The starting design was an 84-residue helical minibinder, set against an ABM domain-containing protein from Pseudomonadota.

Target sequence: MDQCDIGDDTMIAMTVSLAVVPDSGEAFERVFAVQAAAVRANEPGNRLYELFRSQTVPNSYTLVEIYEGEAALAAHRASAHMAASRPQIAPFLAGPPALHAFEVVSHVG

Starting binder sequence: MSEEEREREEIRRILEAFLEYVEEFGPLFEEFKRVYLEYAKGDEELIEAAKKLESKEEAKRFARRLSEKDPGLFKKVFYLVLPF

All structures and binding outcomes here were computed, and none came from an experiment.

The binder held on mainly through its first helix and its C-terminal end. R13, I14 and A17 of helix 1, together with F78 of helix 5, surrounded P96 in a target loop. Binder Y21 and E24 hydrogen-bonded to the target backbone at P97 and A101, respectively, and F25, in the following loop, lay against target M14, L73, R77, L99 and A101.

Near the binder's tail, Y79 touched target A90 and L93, the L82 backbone hydrogen-bonded to target R86, and P83 rested against target R77 and L99. The last residue, F84, sat among target V16, L18, L63 and P97, with a hydrogen bond from its backbone to target Y49.

Each variant was compared with the parent sequence, meaning the best design up to that point. Its swaps, always on the binder, were carried forward only if it outranked that parent.

## Variant 1: E24P and F25Y

When the binder underwent E24P and F25Y, its complex with the target was predicted to form far less readily. The original pair, at the end of helix 1, had bonded to the backbone of target A101 and covered a largely hydrophobic patch. The variant could not be placed reliably on the target. Proline may have distorted the helix end, or the tyrosine hydroxyl may have suited the patch poorly, but the effects could not be separated.

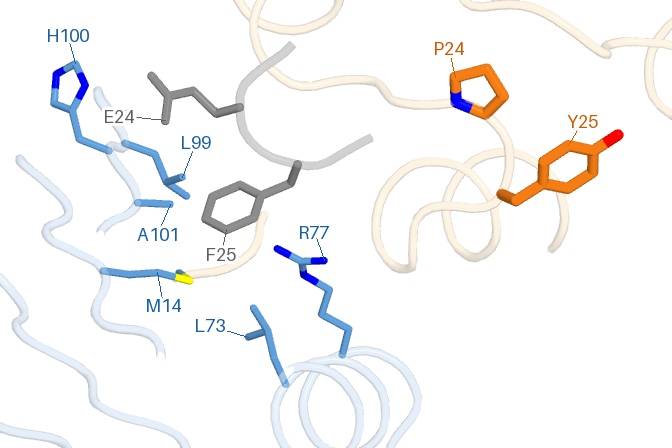
E24P and F25Y laid onto the parent's pose near target M14, L73, R77, L99 and A101, with old side chains gray, new ones orange and target residues blue. The close-ups each come from a single predicted structure, whose polar contacts are dashed; the description keeps to bonds found in a majority of the models.

## Variant 2: R13K and A17L

The modelled effect of R13K and A17L was a large reduction in target engagement. In helix 1, L17 still touched target P96, but K13 had no lasting contact. Elsewhere, binder Y21 gained a hydrogen bond to the backbone of target L99 and stopped leaning on target P97. A bulkier residue at 17 may have crowded the target loop, though it was never tried alone.

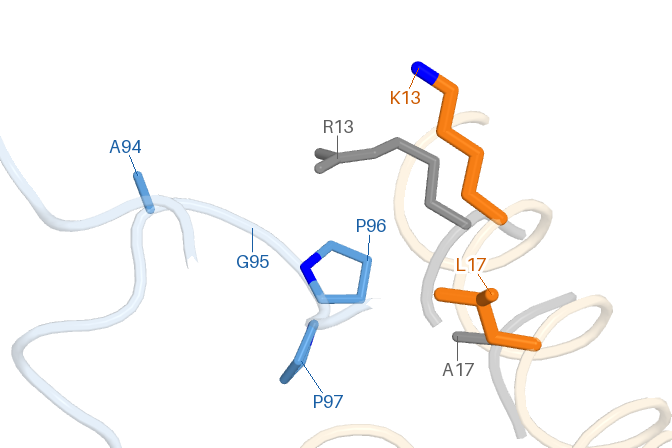
R13K and A17L beside target A94, G95, P96 and P97.

## Variant 3: V81W and F84V

V81W and F84V left the binder neither tighter nor looser in the prediction, so the parent sequence stayed. W81 in helix 5 only grazed target R86, as valine had. V84 gave up target L18, L63 and P97 but kept V16, reached L99 and added a hydrogen bond from its backbone to H76. A smaller nonpolar residue thus seemed acceptable at the tail, at least alongside W81.

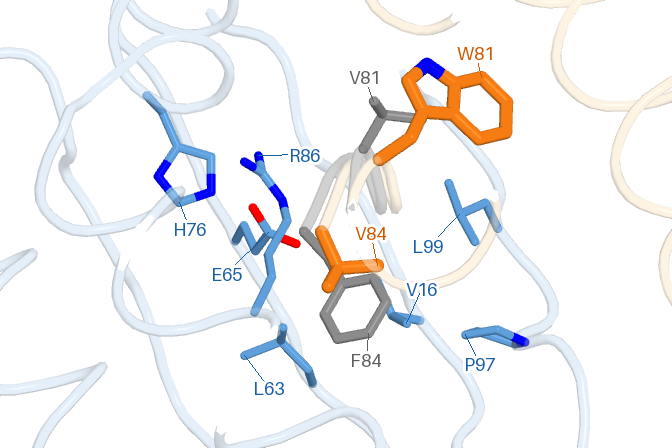
V81W and F84V with target V16, L63, H76, R86, P97 and L99.

## Variant 4: R13E and Y21M

With R13E and Y21M, the binder was expected to bind about as before. E13 stayed against target P96 despite the charge reversal. M21 lost tyrosine's hydrogen bond but still covered target P97 and L99, suggesting that nonpolar contact mattered more than the hydroxyl at this helix 1 position.

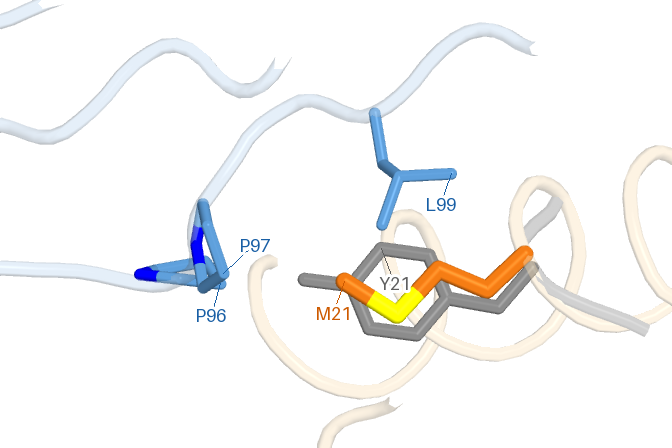
Y21M beside target P96, P97 and L99.

## Variant 5: L80D and F84Y

This variant carried L80D and F84Y, and its computed affinity decreased relative to the parent sequence. Position 80 in helix 5 remained at the fringe of target R86. Y84 kept target V16, L18 and P97, traded L63 for I89, and bonded through its backbone to H76 as well as Y49. Placing a hydroxyl in hydrophobic surroundings was a plausible cost, although aspartate, a poor helix former, could also have contributed.

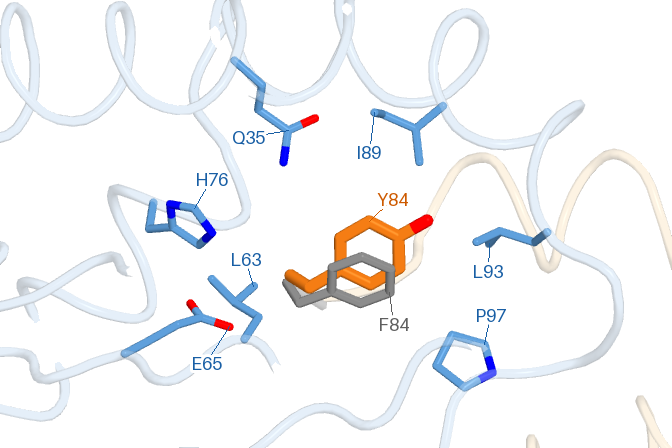
F84Y among target Q35, L63, E65, H76, I89 and P97.

## Variant 6: L80E and P83F

Here L80E and P83F were examined, and predicted binding was greatly diminished. E80 scarcely reached target R86, like the leucine before it. In the tail, F83 kept proline's contact with target R77 but lost target L99. Proline restricts the backbone and may have held the tail in a useful shape, but this pair did not isolate its role.

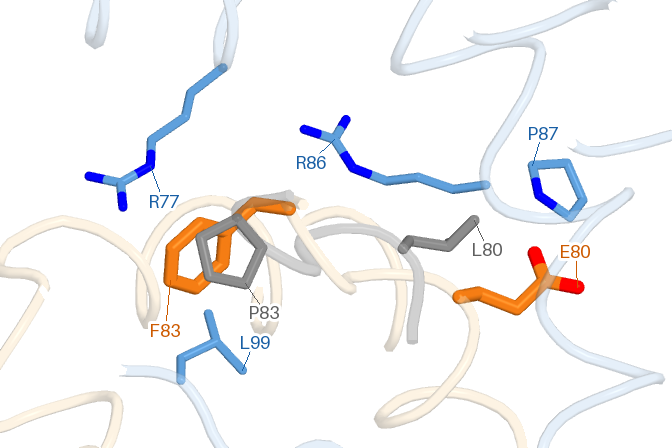
L80E and P83F near target R77, R86, P87 and L99.

## Variant 7: R13M

After R13M, the complex was predicted to form about as readily as before. Methionine lay against target P96 just as arginine had. This contact apparently needed no positive charge, which made sense opposite a nonpolar proline ring.

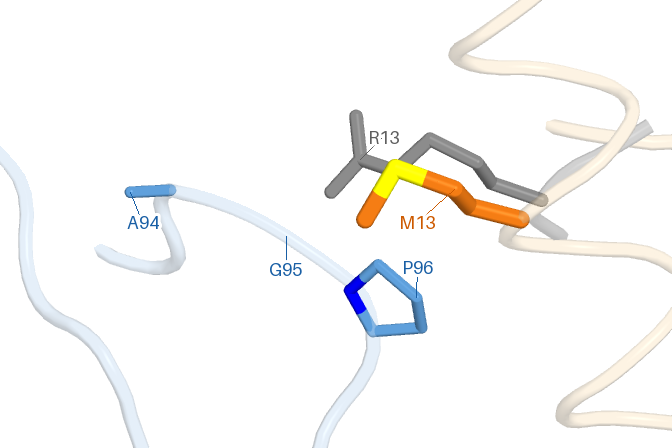
R13M beside target A94, G95 and P96.

## Variant 8: I14H and E31D

The effect of I14H and E31D was improved target engagement in the model, and this variant became the parent sequence. H14 took over isoleucine's contact with target P96. In helix 2, E31 had only brushed target R77, whereas D31 formed a salt bridge with it. The shorter acid may have held its charge in a better position, and a histidine ring can stack against proline. The salt bridge was the more visible change, but either swap could have produced the gain.

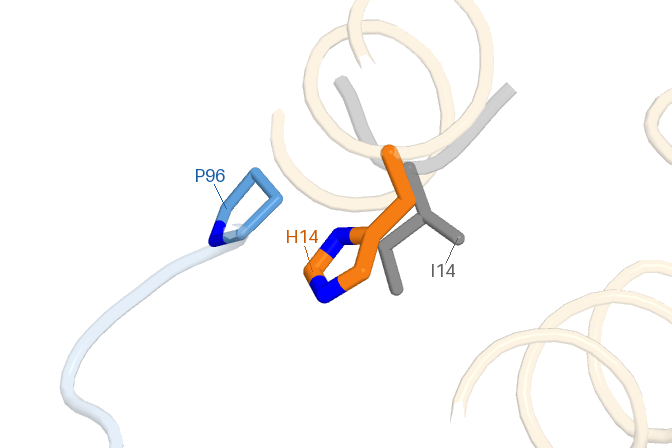
I14H beside target P96.

## Variant 9: F25I

F25I likely made a tighter binder, according to the prediction, and it joined H14 and D31 in the parent sequence. In the preceding parent, F25 had touched only target L73 and R77. I25 kept L73, left R77 and reached M14 and L99 on the target's strands. Binder E24 and F84 also gained contact with target L99. The compact, branched side chain probably fitted this hydrophobic patch better than the ring and let its neighbours settle closer.

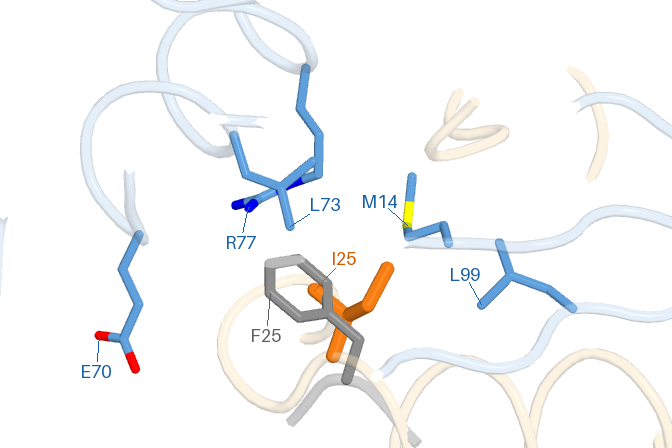
F25I among target M14, E70, L73, R77 and L99.

## Variant 10: L80Y and F84D

With L80Y and F84D, the binder was expected to bind far less avidly. Y80 gained contacts with target R86 and P87. D84 formed a salt bridge with target R77, but abandoned phenylalanine's hydrophobic partners and came close to the like charge of target E65. The binder shifted, and its E24 lost hold of the target strand. Lost burial and charge repulsion probably outweighed the new contacts, though L80Y could have shared the blame.

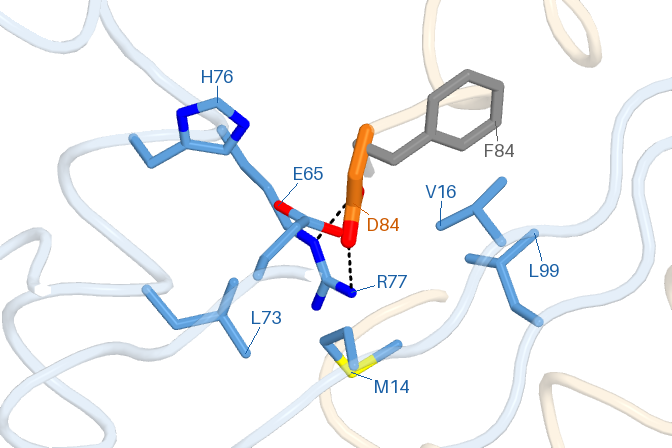
F84D with target V16, E65, H76, R77 and L99.

## Variant 11: E10D

The E10D variant roughly matched the parent sequence in computed affinity. Neither acid at this helix 1 position made a persistent contact with the target, so shortening the side chain presumably had little to disturb.

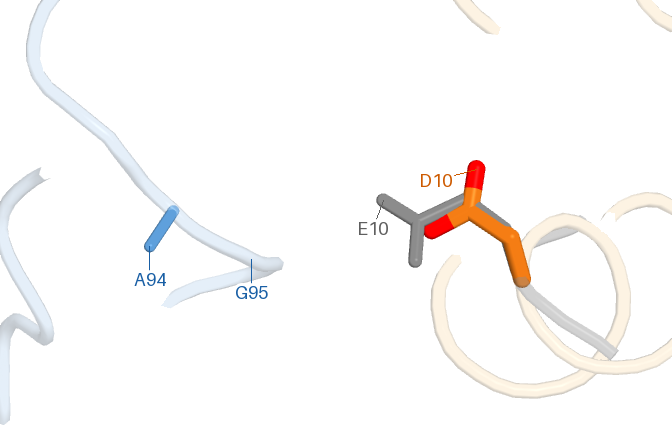
E10D with target A94 and G95.

## Variant 12: L28E and P83Y

Here the swaps were L28E and P83Y, and modelled binding was sharply diminished. L28 in helix 2 had been at the edge of target R77, while P83 had met both target R77 and L99. No dependable arrangement emerged for the variant, so there were no new contacts to explain the result. It was consistent with a need for proline at 83, without clearing L28E.

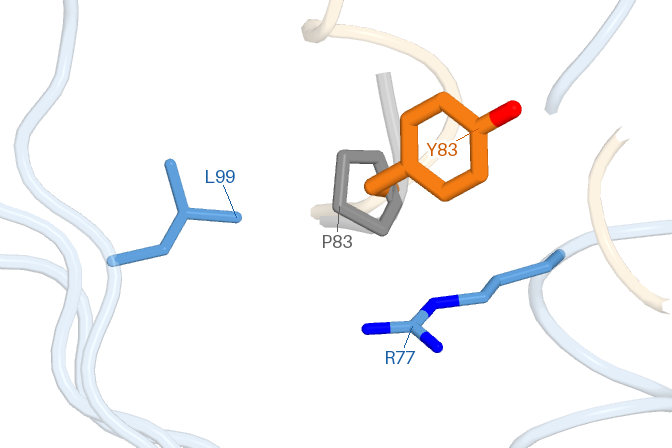
P83Y with target R77 and L99.

## Variant 13: F84Y

When the binder underwent F84Y alone, the complex was predicted to form far less readily. Y84 retained target V16, L63 and P97 and its backbone bond to Y49, but exchanged L18 and L99 for I89 and L93. This time the loss could be assigned to the added hydroxyl. Burying such a group without a hydrogen-bond partner is costly, and it may also have displaced the ring.

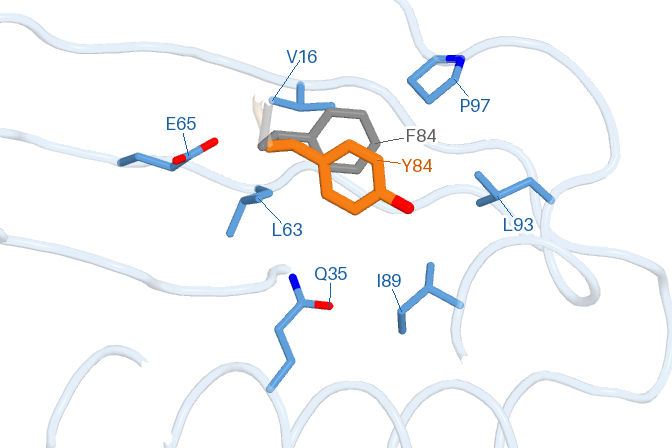
F84Y among target V16, L63, I89, L93 and P97.

## Variant 14: E20N and P83E

The computed effect of E20N and P83E was much reduced target engagement. Position 20 in helix 1 stayed marginal to target L99 and H100. E83 kept target R77 and gained a salt bridge with target R86, yet both it and binder F84 lost target L99. The new charge pair apparently could not make up for a less well seated tail.

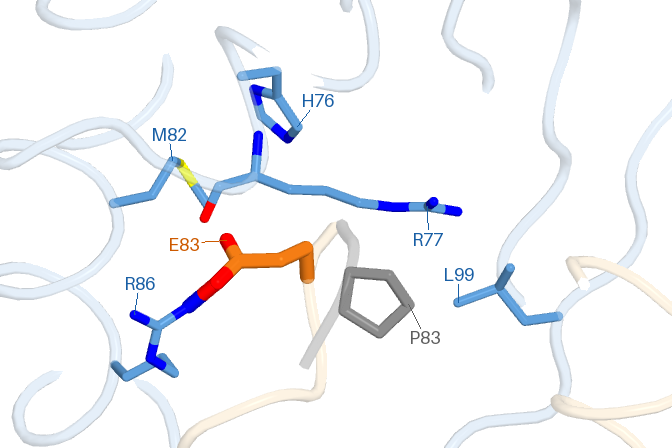
P83E near target H76, R77, M82, R86 and L99.

## Variant 15: D31Q and L80Q

D31Q and L80Q were predicted to make the binder looser than the parent sequence. Q80 hardly met target R86, much like leucine. Q31 replaced the salt bridge to target R77 with a hydrogen bond to that residue's backbone. This pointed to the value of a negative charge at 31, although a cost from losing L80 remained possible.

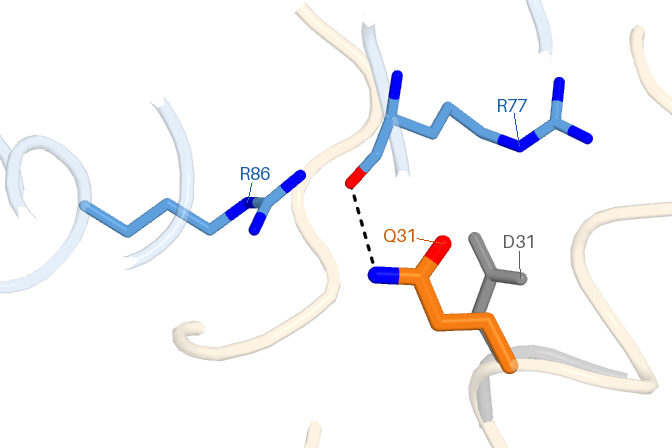
D31Q with target R77 and R86.

## Variant 16: P83K

With P83K, the binder was expected to bind much less avidly. K83 lay along target R77, M82, A83 and R86 but left L99, and binder E24 lost its contacts with target L99, H100 and A101. This lone swap showed that replacing the proline was enough for a large predicted loss. Since aromatic, acidic and basic replacements all fared badly, proline's shape and rigidity offered a likelier explanation than charge.

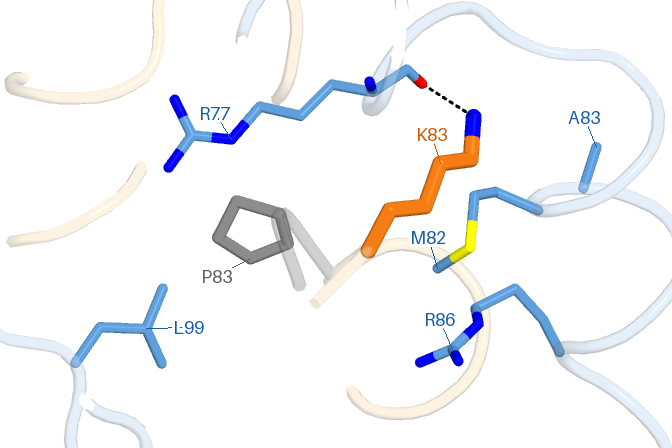
P83K near target R77, M82, A83, R86 and L99.

## The resulting design

The best design was variant 9, carrying I14H, F25I and E31D. It ranked far above the start in predicted binding, and its interface was modelled with confidence.

Final binder sequence: MSEEEREREEIRRHLEAFLEYVEEIGPLFEDFKRVYLEYAKGDEELIEAAKKLESKEEAKRFARRLSEKDPGLFKKVFYLVLPF

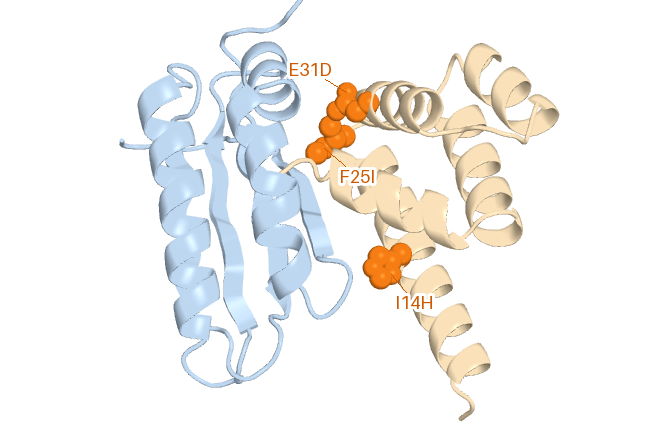
The whole final complex, with the target pale blue, the binder pale orange and the side chains from I14H, F25I and E31D as orange spheres.

## What the target wanted

The predictions favored nonpolar cover for the target's strands. Isoleucine at binder position 25 suited target M14, L73 and L99, proline at 83 met target R77 and L99, and phenylalanine at 84 fitted among target V16, L18, L63, P97 and L99. Valine at 84 and methionine at 21 were tolerated in paired swaps.

Around this core, the favored design enclosed target P96 with R13, H14, A17 and F78, set Y79 against target A90 and L93, and bonded to the target backbone through Y21 and E24. It also paired D31 with target R77, though the benefit of D31 was never separated from that of H14. Binder position 13 needed no positive charge, and position 10 accepted either acid.

The clearest things to avoid were replacing binder P83 and putting a polar group at 84. Proline at 24 with tyrosine at 25, and leucine at 17 with lysine at 13, were disfavored as pairs. New salt bridges did not rescue predicted binding in variants whose tail had lost hydrophobic contacts with the target's strands.